The target is the Stage 0 sporulation protein A homolog from Ammonifex.

Target sequence: MSYVLVIDDEPLVRLVVREALSASGWRVAEAAGGEEAWELISQERPDLVLLDLRCSGGEELLARLRGKVPVVVMTGDEEAAQGLGVEVLLKPFDLDKLRKLVRSKLSGI

Starting binder: DLLRRFSTRSDFEVRFRILRRRDPERYRVVLRAFAYLLLGDPRELSEERRREAERAFREAEEILEEAARRNPLFVPLLREFRRLMARWRRRARR

Backbone model:
Amino acid sequence: MSYVLVIDDEPLVRLVVREALSASGWRVAEAAGGEEAWELISQERPDLVLLDLRCSGGEELLARLRGKVPVVVMTGDEEAAQGLGVEVLLKPFDLDKLRKLVRSKLSGI
Amino acid sequence: DLLRRFSTRSDFEVRFRILRRRDPERYRVVLRAFAYLLLGDPRELSEERRREAERAFREAEEILEEAARRNPLFVPLLREFRRLMARWRRRARR
């Protein structure tokens, strides 16, 4: 079973994202910031990380994960997105687009 | 403070679950609008994308108003939705 970790400091954001992914049969875990996320990742590596860089420790976590775990960054900053070097999901995003992107990343295609 | 956090999320989760079970299509409209309000910042959006968000808010509000008229359980969800819209619109003016 594929494992997705959602990292965002707002509980309702995590709920909305979890609800969007819940019908797909994926295991979804949540973390409020990079320290909590790192602990979860160290216990069990996710197949995909959805990361809001504005959470506490998000940029440090991205640097640690780059090249090791697939990461999609969720951001509202279109210009910053072009310079990140990782896949980006621009906020606000279509929840169908979120599901399609996650499915694509988990399938390895 | 922690109890307040759990109450708010748990309340939303219960109400989302009820709405999802009752009317999946309408649930998706409401969820999308909450996603805009929670994940977006109107100051960082183009005019076209701000108009798109406002259309989504109007559609979702109509759904939540109908739900709250039929079942008082949804009144707190409608109230929070309106609070988030007001916050969004204040940010858009600044």

Nothing here has been tested in the lab: the structures and all effects on binding are a model's predictions.

Candidate 1 makes the binder edits E13I, F16W, Y27H and L45F, and the modelled interaction gets weaker than that of the starting design, which remains the baseline. In the baseline, E13 and F16 of helix 1 rest against target L15, Y27 of helix 2 hydrogen-bonds to target E19, and loop residue L45 lies on target P92. The candidate cannot be placed reliably on the target, so its contacts are unknown, and no single edit can be blamed.

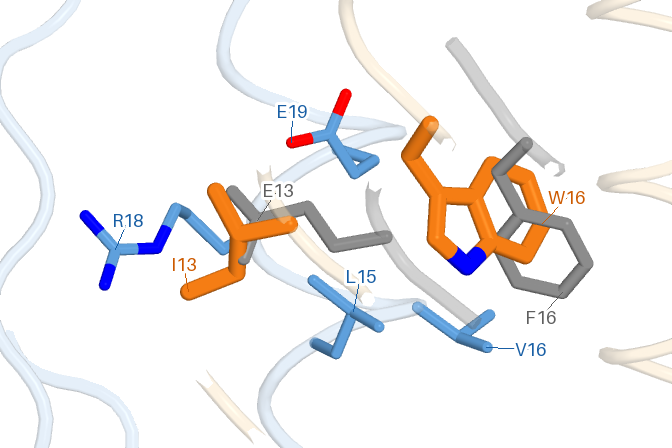
Binder edits E13I and F16W near target L15, V16, R18 and E19, with old side chains in gray, new ones in orange and target residues in blue. Here and below, any dashes link polar atoms that lie close in one sampled model; the text follows the consensus of the predictions, so the two can differ.

With R9L and R20K, candidate 2 has a weaker modelled interaction. Binder R9, in the loop before helix 1, forms a salt bridge with target E30 and lies against target P11 and L15, though close to the like charges of target R14 and R18. Leucine only grazes target P11. Binder K20 preserves the salt bridge to target E19, and the pose shifts, with binder F34 now meeting target L12. Losing the R9 contacts is the likelier cost, although the edits are not separated.

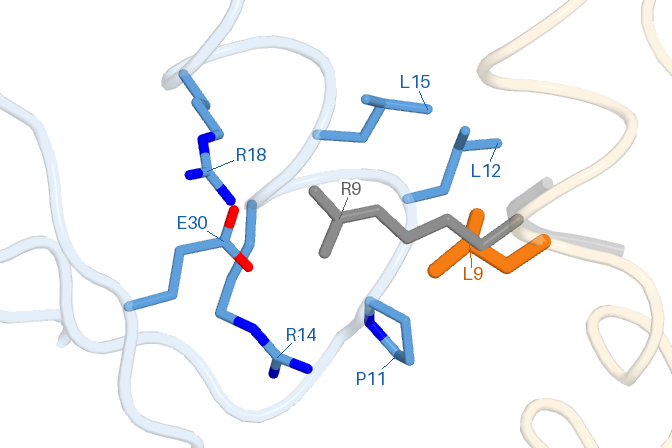
Binder edit R9L with target P11, L15 and E30.

Candidate 3 carries E13Y alone, which weakens the modelled interaction. The binder's glutamate touches target L15 and sits near the negative charge of target E19. Tyrosine would remove that possible repulsion, but no dependable pose emerges. A bulky ring may suit this spot less than a charged side chain does.

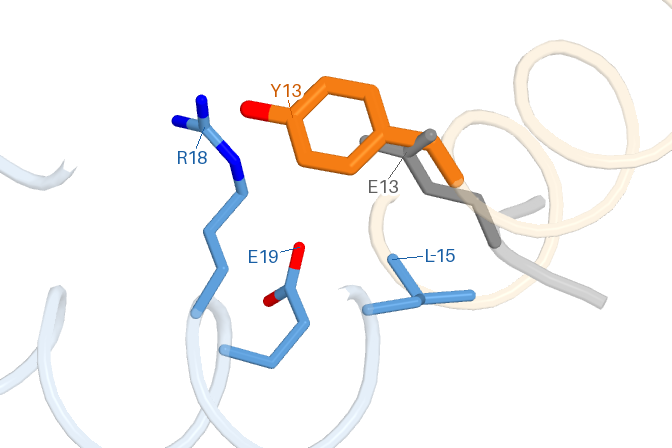
Binder edit E13Y beside target L15, R18 and E19.

Candidate 4 combines L31M, Y36N, L38K and E44Q, and the modelled interaction gets much weaker. On the baseline's helix 2, L31 sits against target V16, E19 and L95, Y36 against target P92, and L38 against target L12. Loop residue E44 only brushes target G76. The candidate's pose is uncertain, but a plausible explanation is that lysine and asparagine put charged and polar groups against a largely nonpolar surface, which offers little in return for the water they must shed.

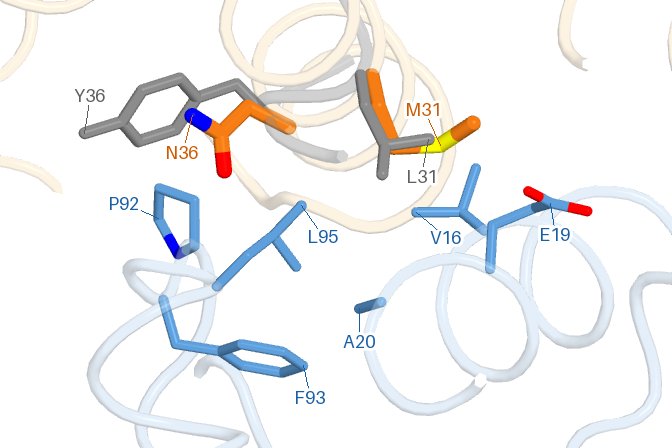
Binder edits L31M and Y36N, overlaid on the baseline pose, with target V16, E19, P92 and L95.

R5K, R9L and R32Y make up candidate 5, whose modelled interaction is weaker. Binder position 5 has no lasting contact either way. On helix 2, R32 hardly reaches target L95, whereas tyrosine rests on it and hydrogen-bonds to target D96 and R99. Binder L9 keeps contact with target P11 but gives up target L15 and the salt bridge to target E30. As in candidate 2, that loss may outweigh the gains.

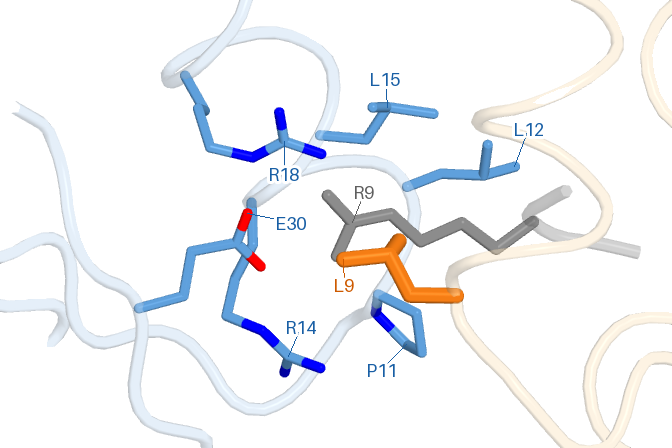
Binder edit R9L among target P11, R14, L15, R18 and E30.

In candidate 6 the only edit is E13M, and the modelled interaction gets weaker. Methionine could in principle take over the glutamate's packing against target L15, but there is no trustworthy pose to show it. Together with the isoleucine and tyrosine variants, this suggests that binder position 13 does not benefit from hydrophobic bulk.

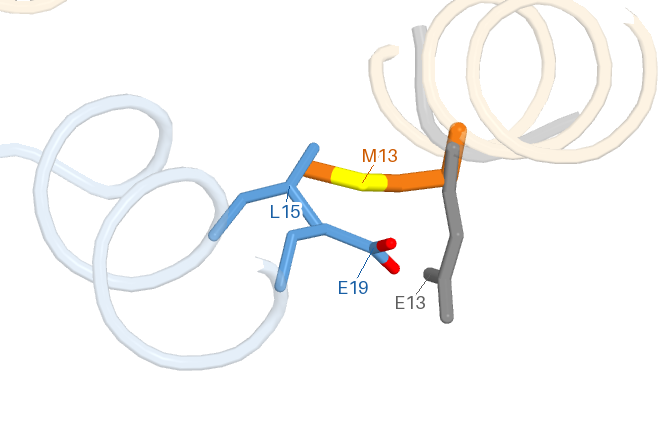
Binder edit E13M, overlaid on the baseline pose, with target L15 and E19.

Candidate 7 tries E13S, leaving the modelled interaction about unchanged. Serine only skims target L15 and E19. Binder R9 also loses touch with target L15, while binder F34 and L38 gain contacts with target L12 and V13, respectively. Position 13 therefore seems to tolerate a small polar residue better than a larger, greasier one. The starting design is still the baseline.

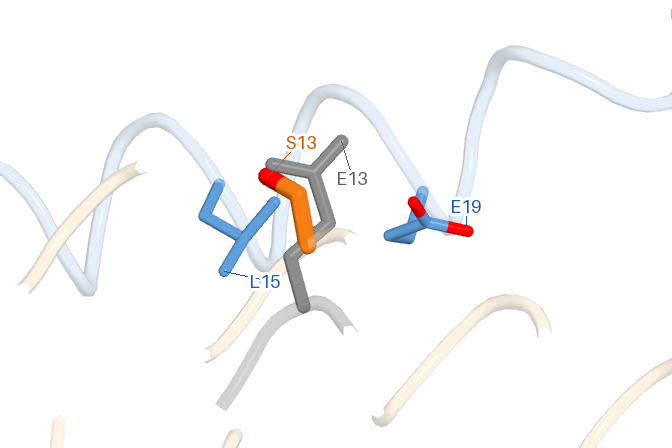
Binder edit E13S next to target L15 and E19.

Candidate 8 pairs D41I with L84R, and the modelled interaction gets much stronger. Neither original residue has a steady contact. I41, in the loop after helix 2, now lies against target G76 and K91, and R84 on helix 4 forms a salt bridge with target E10. Isoleucine offers a nonpolar surface suited to the long stem of a lysine, and arginine complements an acidic group, so either edit or both may be responsible.

The pose also moves. Binder R9 leaves target R14, L15 and E30, while binder T8 gains a backbone hydrogen bond to target R14 and binder S10 settles on target P11 and L15. Both edits enter the baseline.

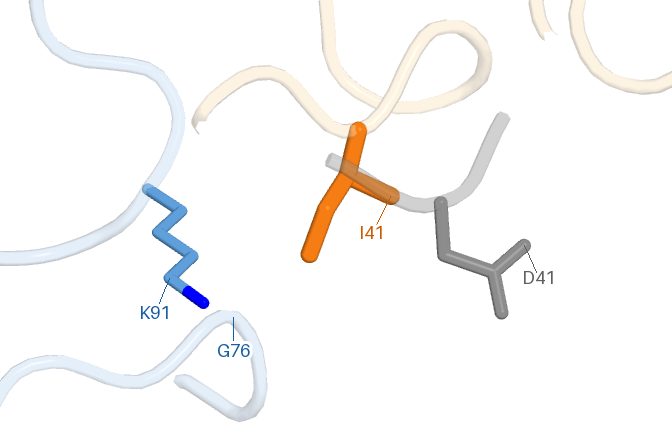
Binder edit D41I with target G76 and K91.

Under R20F, candidate 9, the modelled interaction becomes much weaker. Binder R20 on helix 1 pairs with target E19, which an uncharged ring cannot do, and the candidate finds no reliable pose. The salt bridge is probably an important anchor. Lysine retains it in candidate 2, where the accompanying edit obscures whether it serves equally well.

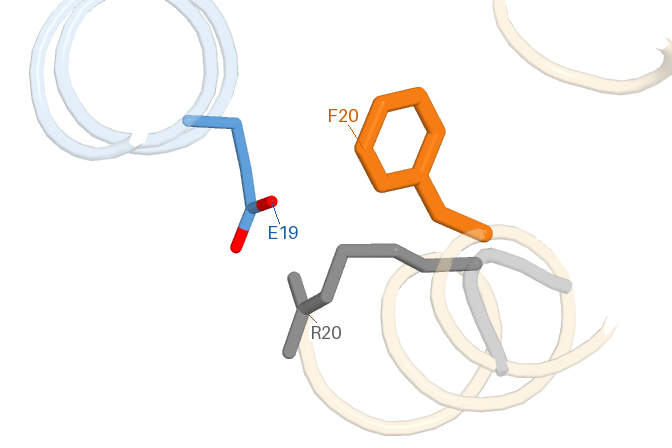
Binder edit R20F, overlaid on the baseline pose, with target E19.

Candidate 10 introduces E44R, and the modelled interaction gets stronger. In the loop between helices 2 and 3, glutamate makes only glancing contact with target G76 and P92. Arginine lies against target P92 and hydrogen-bonds to the backbone of target G76 and K91. Its longer reach and its ability to donate hydrogen bonds to backbone carbonyls likely explain the gain. R44 joins the baseline.

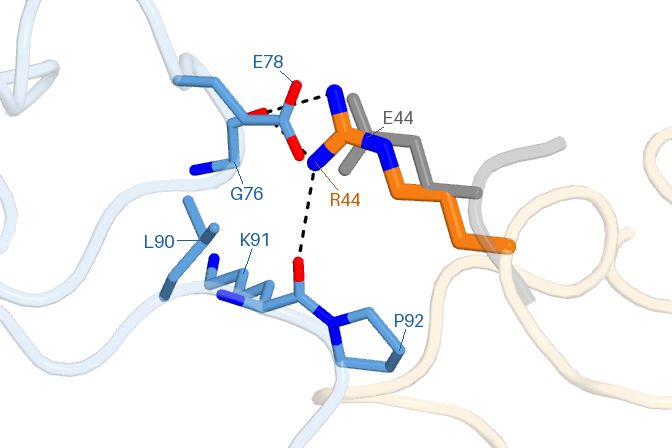
Binder edit E44R near target G76, K91 and P92.

R9P is the sole edit in candidate 11, and it makes the modelled interaction much weaker. In this baseline, binder R9 merely sits near the like charge of target R18. Proline contacts target P11, and binder F12 gains target L12, but neighbouring T8 and S10 lose their hold on target R14, P11 and L15. Proline's restricted backbone may, in this setting, pull the loop out of a useful arrangement.

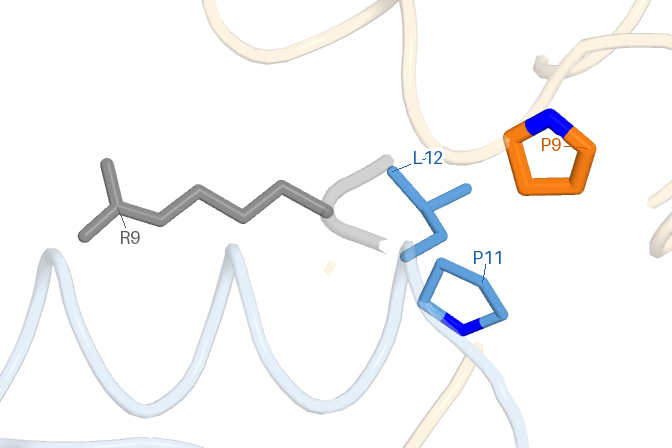
Binder edit R9P with target P11 and L12, the old binder overlaid on the new pose.

Candidate 12 brings L2V, R32Y, I41S and R84L, giving a much weaker modelled interaction. Binder position 2 makes no steady contact, and Y32 turns a marginal contact into packing with target L95 and D96, plus a hydrogen bond to the latter. However, S41 loses the isoleucine's contact with target K91, and L84 loses the salt bridge to target E10. The pose shifts, with binder R9 returning to target E30 while binder T8 and S10 let go. This looks like a reversal of the gains of candidate 8.

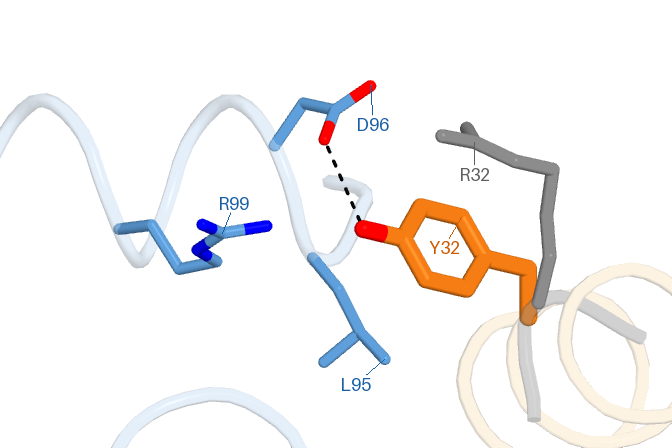
Binder edit R32Y beside target L95, D96 and R99.

With S10E and R21E in candidate 13, the modelled interaction gets weaker. Binder position 21 on helix 1 has no stable target contact before or after. Binder S10 fits against target P11 and L15, whereas glutamate does not, perhaps because it is too large and charged for that nonpolar patch. Binder T8 also loses its hydrogen bond. Renewed contacts from binder R9 and F12 apparently fail to compensate.

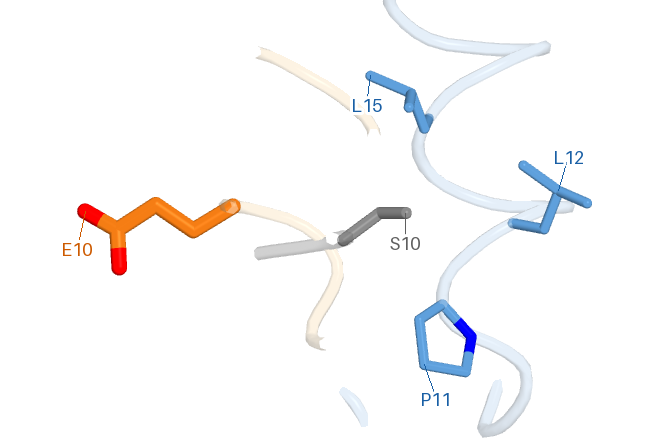
Binder edit S10E with target P11, L12 and L15.

Candidate 14 consists of R9H and F16Q, and its modelled interaction is much weaker. Binder R9 has little direct contact to lose, but F16 covers target L15 and V16, a hydrophobic surface that polar glutamine should match poorly. This remains an inference, since the pose is unresolved and an edit at position 9 can be costly alone.

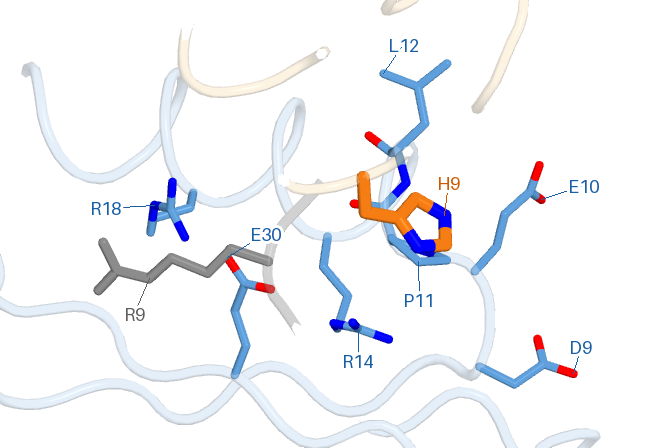
Binder edit R9H, overlaid on the baseline pose, with target P11, R14, R18 and E30.

For candidate 15, the edits are L31V, L38R and R44Y, and the modelled interaction gets much weaker. Binder L31 contacts target V16, E19, A20 and L95, and binder L38 contacts target L12, V13 and V16. Valine shortens the first, arginine puts a charge on the second, and tyrosine is unlikely to reproduce the hydrogen bonds from binder R44 to the target backbone. Any of these could matter, and there is no dependable pose to distinguish them.

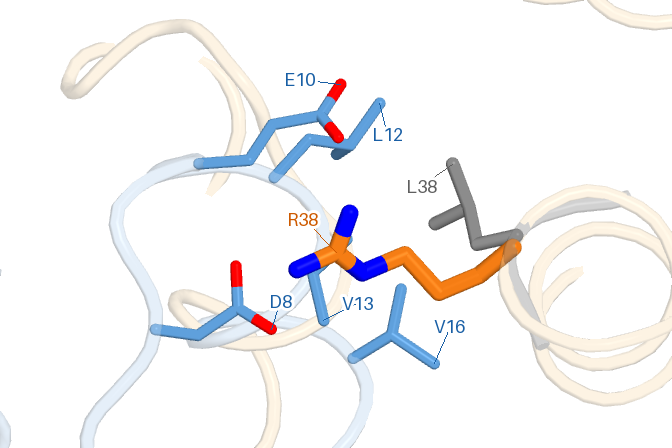
Binder edit L38R, overlaid on the baseline pose, with target L12, V13 and V16.

Candidate 16 joins F12W to R84H, and a much weaker modelled interaction results. On helix 1, tryptophan rests on target L12, which phenylalanine only brushes. Histidine, shorter than arginine and mostly neutral, loses the salt bridge to target E10, and the contacts of binder T8 and S10 disappear too. The parallel with candidate 12 points to R84 as important, though neither candidate isolates it.

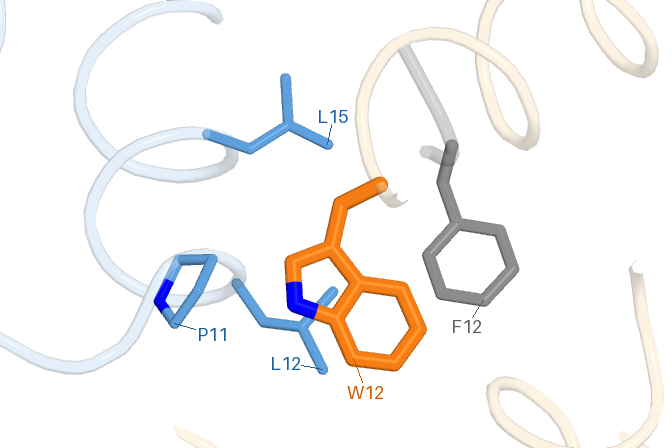
Binder edit F12W near target P11, L12 and L15.

Candidate 17 applies R9P, Y27F and L39F, and the modelled interaction gets stronger. On helix 2, L39 contacts only target F93, while phenylalanine also reaches target V13 and V17 and makes a backbone-to-backbone hydrogen bond with target F93. Better filling of this hydrophobic site is a plausible, unproven source of the gain. Binder F27 still lies against target E19, without the tyrosine's hydrogen bond, and binder I41 and R84 gain contacts with target P92 and L12, respectively.

Binder P9 has no steady contact. Binder T8 again loses its hydrogen bond, but S10 keeps its packing, which may explain why proline is tolerated here and not in candidate 11. All three edits pass into the baseline.

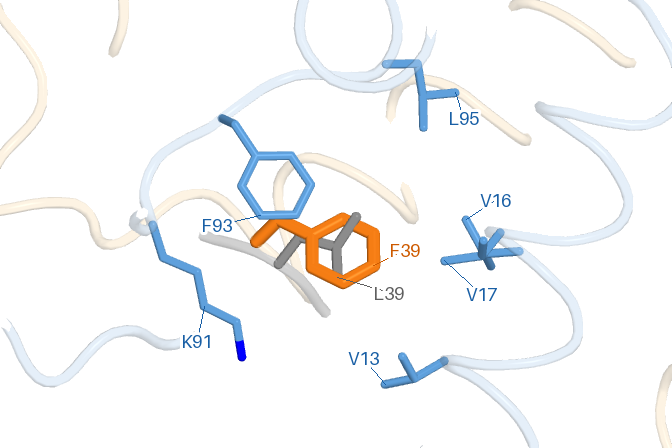
Binder edit L39F among target V13, V17, F93 and L95.

F12H, A35G, L45M and L78H form candidate 18, which has a stronger modelled interaction and becomes the baseline. Binder H12 skims target L12 and L15 as phenylalanine does, M45 keeps the contact with target P92, and position 78 on helix 4 has no steady contact. On helix 2, G35 trades alanine's packing against target L95 for light contact with target V16, F93 and L95. Elsewhere, binder Y36, F39 and E80 gain contacts with target D94, L95 and L12, respectively. Glycine may let the helix settle differently, but the edited residues' own contacts do not explain the result.

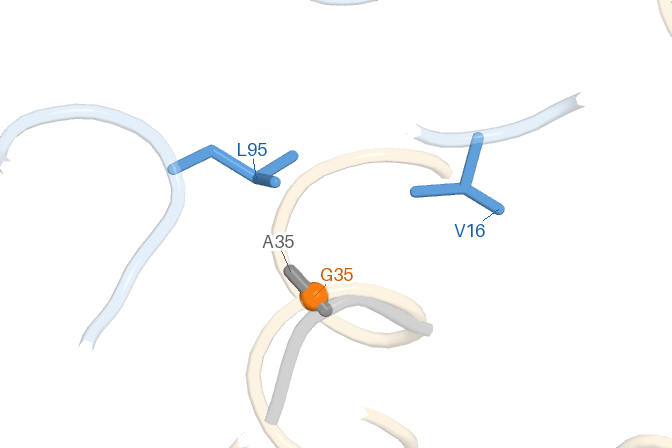
Binder edit A35G with target V16 and L95.

Candidate 18 is the best design overall, with a much stronger predicted interaction than the start. It carries R9P, F12H, Y27F, A35G, L39F, D41I, E44R, L45M, L78H and L84R.

Final binder: DLLRRFSTPSDHEVRFRILRRRDPERFRVVLRAFGYLLFGIPRRMSEERRREAERAFREAEEILEEAARRNPLFVPLHREFRRRMARWRRRARR

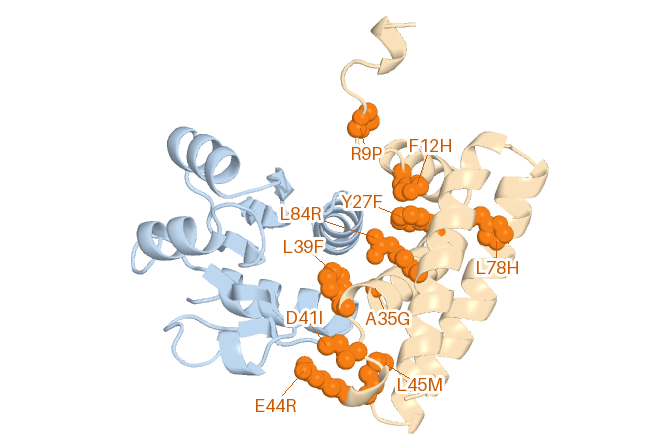
The whole final complex, with the target in pale blue, the binder in pale orange and side chains that differ from the start as orange spheres.

Against this target, the predictions favor a hydrophobic face on binder helix 2, with L31, F34, L38 and an aromatic F39 covering target L12, V13, V16, V17, F93 and L95. Binder F16 extends that face to target L15, and nonpolar side chains at binder positions 41 and 45 cover target K91 and P92. Around this core, they favor arginines with specific partners: binder R20 for target E19, binder R84 for target E10, and binder R44 for the backbone of target G76 and K91. Single edits support R20 and R44 most directly. In the final model, binder E13 and R49 also pair with target R18 and D94, respectively.

The predictions disfavor hydrophobic bulk at binder position 13 and loss of the positive charge at 20. Combined edits also argue, less firmly, against polar or charged residues at binder positions 16 and 38, glutamate at 10, and replacing the arginine at 84. Proline at binder position 9 depends on its context and is best judged by whether the neighbouring loop stays in contact with the target.